Researcher: This site on bacterial phospholipase D mixes nonpolar side chains with lysines and an arginine, so a binder must cover greasy surface while accommodating positive charge. The starting design is a 64-residue minibinder.

Target sequence: MKNLATWLLAAAFTTAALPAFAVEPSVQVGYSPEGSARVLVLSAIDSAKTSIRMMAYSFTAPDIMKALVAAKKRGVDVKIVIDERGNTGRASIAAMNYIANSGIPLRTDSDFPIQHDKVIIVDNVTVETGSFNFTKAAETKNSENAVVIWNMPKLAESFLEHWQDRWNRGRDYRSSY

Starting binder: SPVDRLSPDDRPFLRFIEVLMDAIRRGGTDGEFGADDDVPSPDDAERLAAYLAELEAYFRALLA

Modeller: All structures and binding outcomes here are computed, not measured. Each variant is made from the best design so far and compared with it.

Researcher: What does phenylalanine 16 to aspartate do in the binder's first helix?

Modeller: It is predicted to be strongly deleterious. Phe16 lies against the target's Pro62, Met65, Ala94, Ala95 and Tyr98. The variant has no reliable pose, probably because a short, charged side chain is costly to bury in that nonpolar patch.

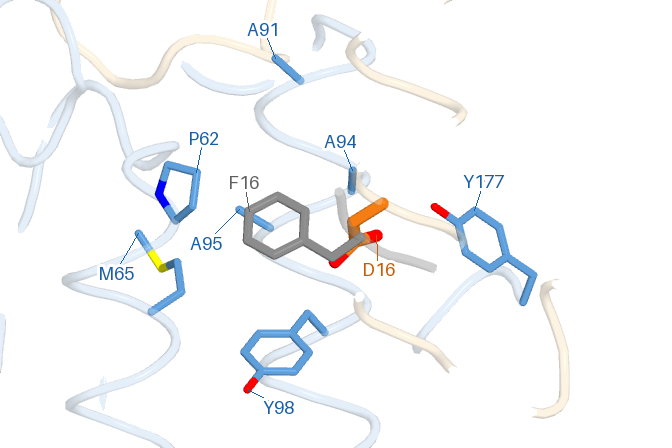
Phenylalanine 16 to aspartate, overlaid on the earlier pose near target Pro62, Met65 and Tyr98, with the old side chain gray, the new orange and target residues blue. Dashes in these pictures mark polar contacts in a single prediction; the text counts only contacts that most of the models share.

Researcher: And valine 19 to tryptophan, a turn along?

Modeller: Predicted affinity decreases. Val19 rests against target Arg90 and Ala94, and with tryptophan the binder cannot be placed confidently. The large ring may not fit there.

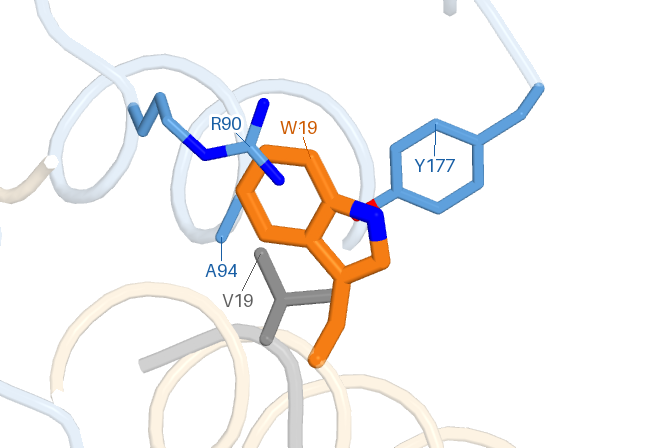
Valine 19 to tryptophan beside target Arg90, Ala94 and Tyr177.

Researcher: What about aspartate 38 to glutamate, in the loop between the helices?

Modeller: It is predicted to be neutral and is not kept. Asp38 hydrogen-bonds to target Thr60 and touches Thr135, whereas the longer glutamate finds no lasting partner. The pose shifts: binder Asp22 loses its salt bridge to target Arg90, while binder Asp44 gains one to Lys141. Such exchanges may cancel out.

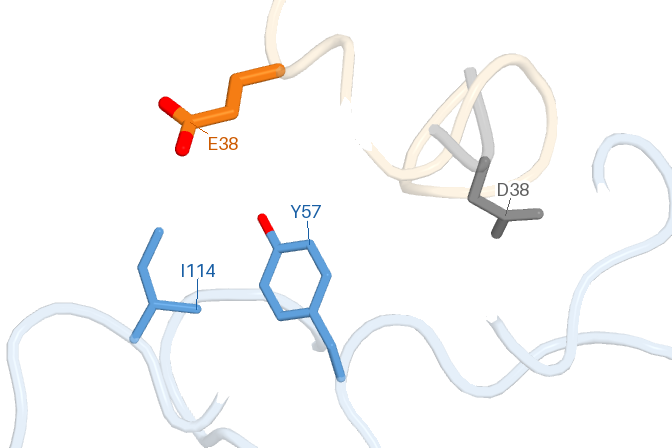
Aspartate 38 to glutamate near target Tyr57 and Ile114, with the old binder overlaid on the new pose.

Researcher: How does phenylalanine 13 to valine fare, in the first helix?

Modeller: It scores far below the starting design. Phe13 spans target Pro62, Lys66 and Tyr98, and no dependable pose emerges with valine. Although nonpolar, valine is probably too short to cover that surface.

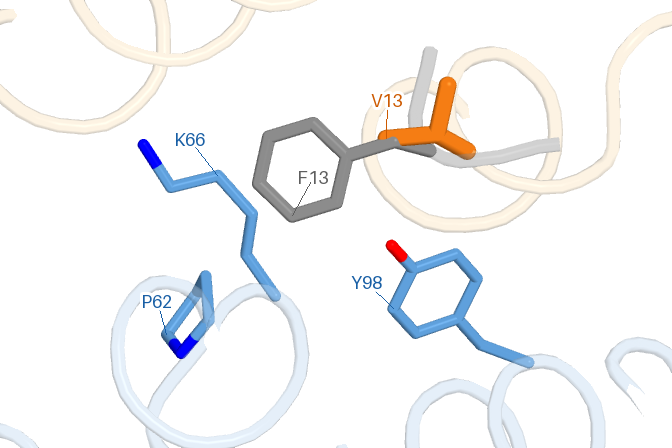
Phenylalanine 13 to valine beside target Pro62, Lys66 and Tyr98.

Researcher: And arginine 15 to proline, in the same helix?

Modeller: Predicted affinity falls sharply. Arg15 leans on target Tyr177, while the variant's placement is uncertain. Proline lacks the amide hydrogen that helical bonding needs, so it may distort the helix as well as remove that contact.

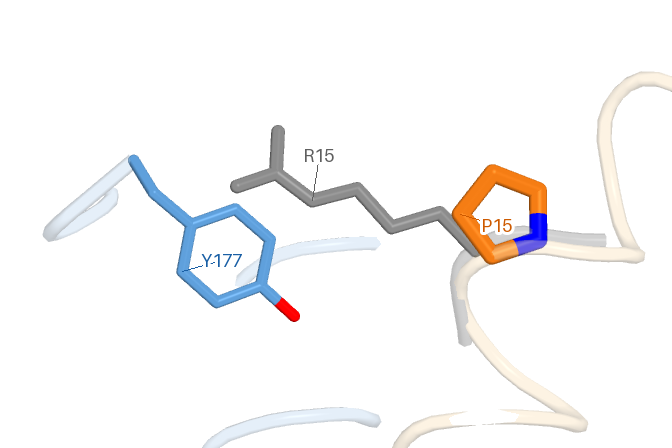
Arginine 15 to proline beside target Tyr177.

Researcher: What happens with phenylalanine 13 to glutamine?

Modeller: It is predicted to diminish binding greatly. The ring that meets target Pro62, Lys66 and Tyr98 is gone, and the pose is unresolved. Glutamine is longer than valine but polar, so together these variants suggest a need for broad nonpolar surface.

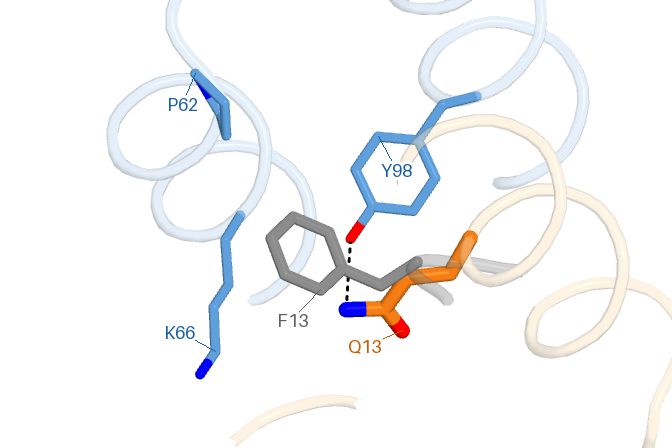
Phenylalanine 13 to glutamine beside target Pro62, Lys66 and Tyr98.

Researcher: What of phenylalanine 16 to methionine, with glycine 34 to histidine in the loop?

Modeller: The pair scores below the starting design and yields no trustworthy pose. Methionine may fill the patch around target Met65 less well than a flat ring. Gly34 only grazes target Gly86 and Gly89, but its flexibility could matter to the loop. The two effects cannot be separated.

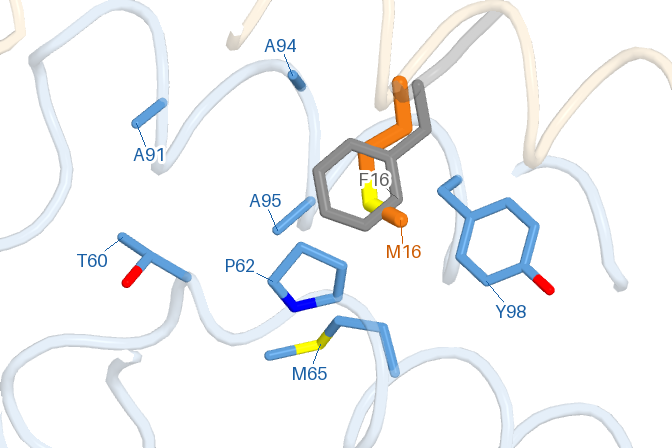
Phenylalanine 16 to methionine among target Pro62, Met65, Ala94 and Tyr98.

Researcher: And isoleucine 17 to proline, in the first helix?

Modeller: That is predicted to be severely deleterious. Ile17 touches target Pro62, and the variant cannot be positioned reliably. A mid-helix proline plausibly disturbs the backbone that presents the binder's Phe13 and Phe16.

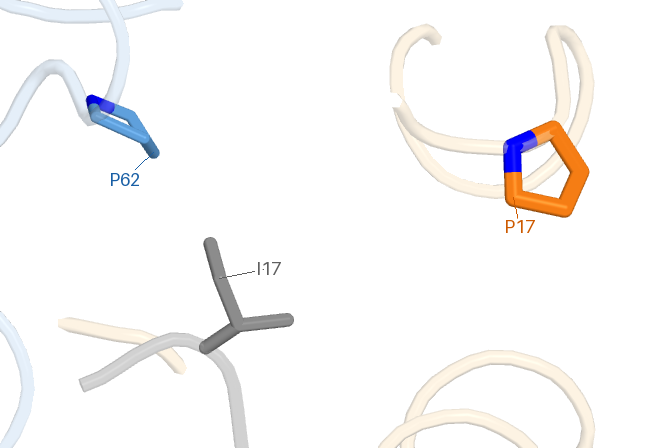
Isoleucine 17 to proline, overlaid on the earlier pose beside target Pro62.

Researcher: What about proline 12 to histidine, near that helix's start?

Modeller: Predicted affinity increases, making this the best design so far. Pro12 contacts target Tyr98; histidine preserves that contact and also reaches Asn101 with a hydrogen bond. A ring with polar nitrogens seems suited to this edge of the nonpolar patch. Elsewhere, binder Asp9 meets target Val69, and binder Ile17 leaves Pro62.

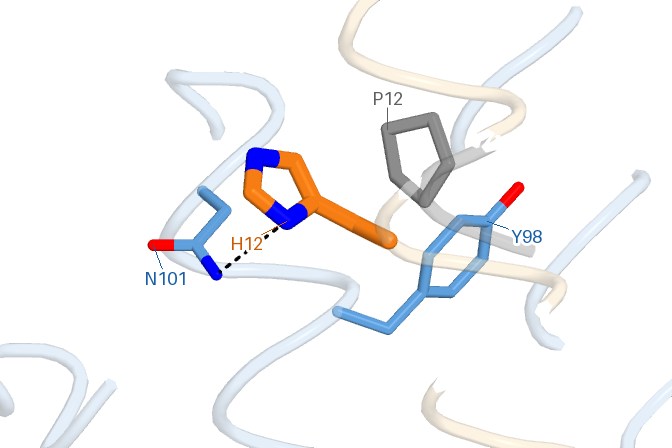
Proline 12 to histidine beside target Tyr98 and Asn101.

Researcher: With His12 carried forward, what does aspartate 30 to phenylalanine do in the loop?

Modeller: It scores below the best design so far. Asp30 has no stable partner, while phenylalanine reaches target Ala91 and binder Ile17 regains Pro62. However, binder Glu32 loses its backbone hydrogen bond to target Arg90, so accommodating the ring may cost more than it returns.

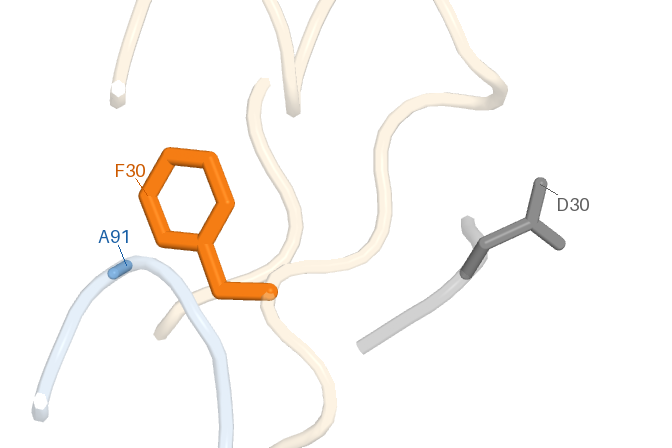
Aspartate 30 to phenylalanine near target Ala91, with the old binder overlaid on the new pose.

Researcher: And aspartate 44 to tryptophan, in the second helix?

Modeller: It is predicted to diminish binding. Asp44 lies against target Lys141, whereas tryptophan lies against Lys136. Binder Ile17 regains target Pro62, but binder Asp37 comes close to target Glu144. Removing an acid beside a lysine and bringing negative charges together could explain the decline.

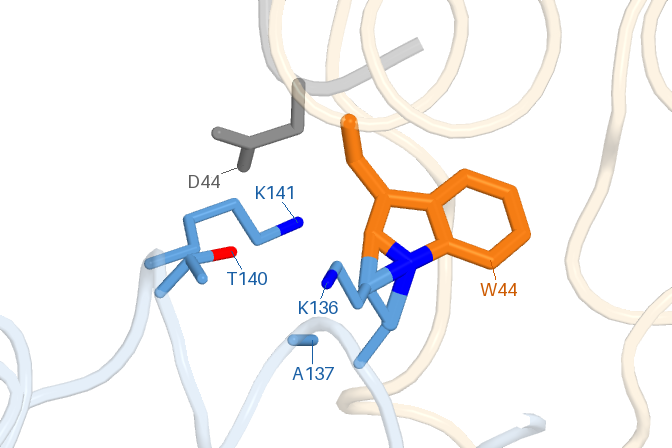
Aspartate 44 to tryptophan near target Lys136 and Lys141.

Researcher: How about arginine 26 to glycine, late in the first helix?

Modeller: Predicted affinity decreases. Arg26 sits near the like charge of target Arg90, and glycine makes no lasting contact. Relieving repulsion ought to help, so the contacts do not explain this. Glycine may destabilize the helix.

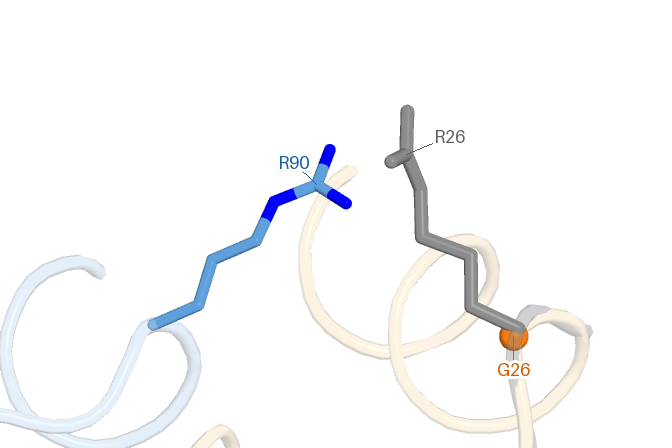
Arginine 26 to glycine beside target Arg90.

Researcher: What about alanine 23 to isoleucine in the first helix, with phenylalanine 59 to arginine in the second?

Modeller: Together they are predicted to boost binding greatly, and both are kept. Ala23 has no steady partner, but isoleucine reaches target Arg90 and Ala91, plausibly filling a gap. Position 59 has no stable target contact with either residue. Binder Arg47 and Tyr51 gain contacts with target Lys141 and Lys136, respectively, while binder Asp10 loses its salt bridge to Lys66. Ile23 offers the more visible explanation, but neither change is isolated.

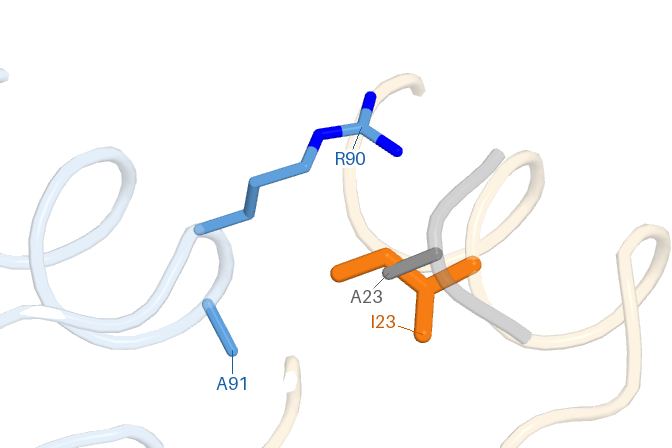
Alanine 23 to isoleucine beside target Arg90 and Ala91.

Researcher: And phenylalanine 16 to tryptophan, with glutamate 32 to arginine in the loop?

Modeller: That variant scores far below the best design so far. Tryptophan retains phenylalanine's partners and adds target Thr60 and Ala61. Arginine gives up Glu32's salt bridge to target Arg90 and its backbone hydrogen bonds to Arg90 and Ala91. Crowding by the larger ring, the charge reversal or both could be responsible.

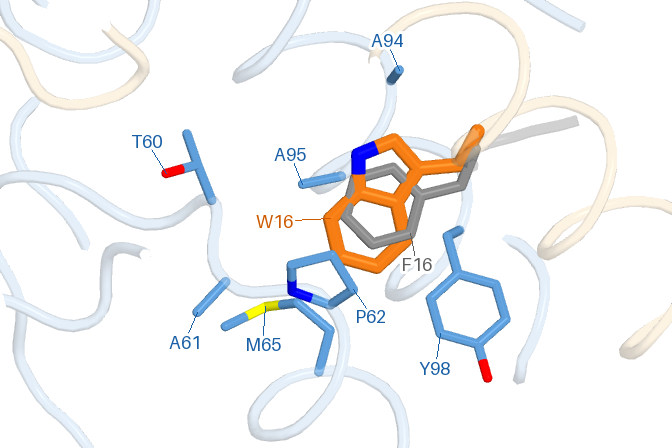
Phenylalanine 16 to tryptophan among target Thr60, Ala61, Pro62, Met65 and Tyr98.

Researcher: What does phenylalanine 33 to leucine do in the loop?

Modeller: It is predicted to be beneficial and is carried forward. Phe33 rests on target Ala91, whereas Leu33 hydrogen-bonds through its backbone to Thr60. The binder's Gly34 backbone now bonds to target Ser58, and binder Asp30 touches Ala137 and forms a salt bridge with Lys141. Binder Glu32 releases Arg90. The smaller side chain appears to let the loop settle differently.

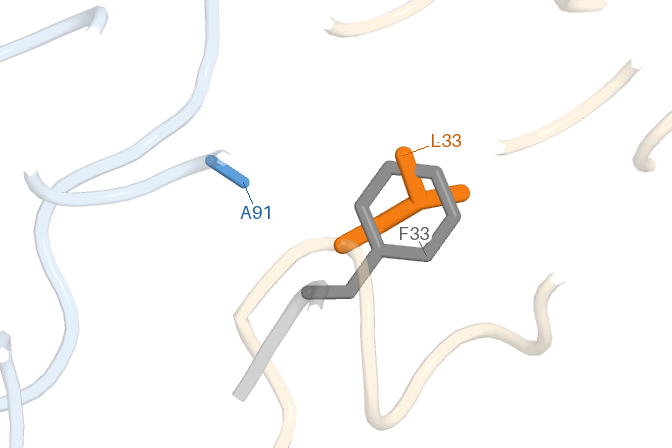
Phenylalanine 33 to leucine near target Ala91.

Researcher: And glycine 31 to lysine, in the same loop?

Modeller: Predicted affinity is essentially unchanged, so glycine stays. Neither residue holds a contact with the target, which may explain the tolerance. Binder Asp38 loses a salt bridge to target Lys141 at no evident cost.

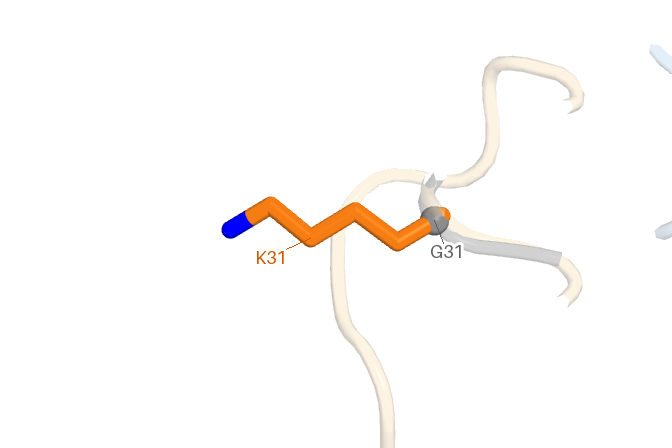
Glycine 31 to lysine, with no target residue near enough to draw.

Researcher: How does aspartate 30 to phenylalanine fare on this background?

Modeller: It scores above the best design so far and takes its place. Phenylalanine keeps the contact with target Ala137 and trades the Lys141 salt bridge for packing against that lysine, probably along its hydrocarbon stem. Binder Arg47 loses a hydrogen bond to target Thr140, but also a close approach to Lys141's like charge. The same change is predicted to be deleterious before Ile23, Arg59 and Leu33 are present, so the rearranged loop seems to offer the ring a better site.

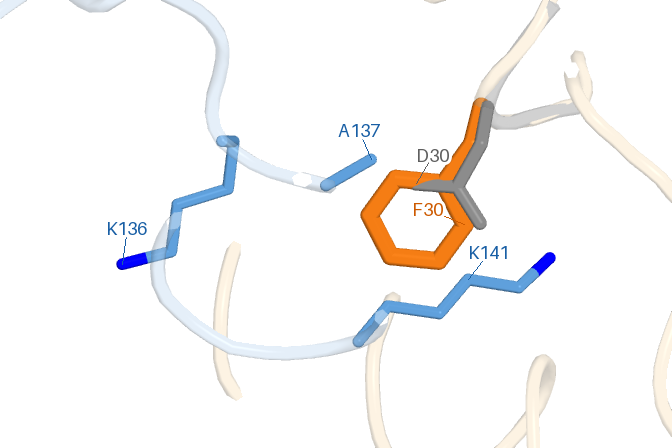
Aspartate 30 to phenylalanine beside target Lys136, Ala137 and Lys141.

Researcher: What about arginine 47 to leucine with tyrosine 51 to phenylalanine, in the second helix?

Modeller: The pair is predicted to be neutral and is not kept. Position 47 still meets target Lys141, and position 51 still meets Pro62 and Lys136, suggesting that nonpolar surface matters more here than the charge or hydroxyl. New contacts from binder Phe30 to target Lys136 and binder Tyr58 to target Lys66 bring no clear net gain.

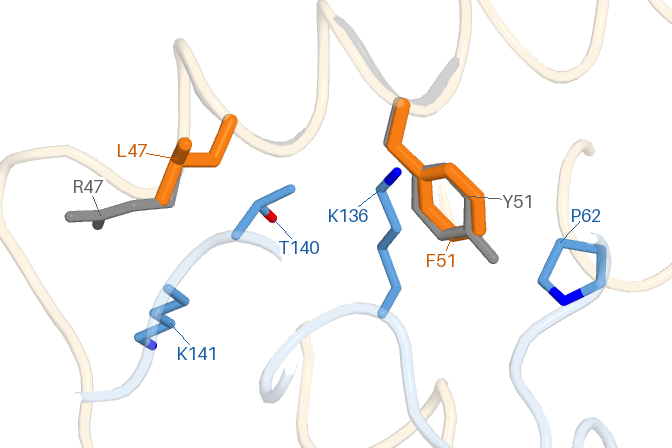
Tyrosine 51 to phenylalanine and arginine 47 to leucine near target Pro62, Lys136 and Lys141.

Researcher: Which design ranks highest overall?

Modeller: The one carrying His12, Ile23, Phe30, Leu33 and Arg59. It scores far above the start, and its interface is predicted with confidence.

Its sequence: SPVDRLSPDDRHFLRFIEVLMDIIRRGGTFGELGADDDVPSPDDAERLAAYLAELEAYRRALLA

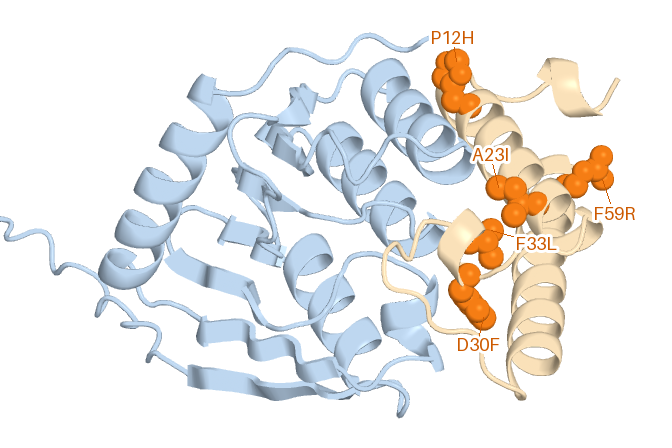
The whole final complex, with the target pale blue, the binder pale orange and side chains that differ from the start as orange spheres.

Researcher: So what does this target want from a binder?

Modeller: The predictions favor an unbroken helix laying Phe13 and Phe16 on the nonpolar patch around target Pro62 and Tyr98, with the polar ring of His12 reaching target Asn101. Further along, the binder's aliphatic Val19, Leu20 and Ile23 cover the area around target Arg90 and Ala91, while its acidic Asp22 pairs with Arg90. In the loop, they favor leucine at 33, with backbone bonds to target Ser58 and Thr60, and, in that arrangement, phenylalanine at 30 against Ala137 and Lys141. Binder Asp44 supplies an acid beside that lysine.

They disfavor proline at binder positions 15 and 17, small or polar residues at 13, an acid at 16, tryptophan at 19 or 44, and glycine at 26. Added nonpolar bulk is favored only where it appears to fit the surrounding interface.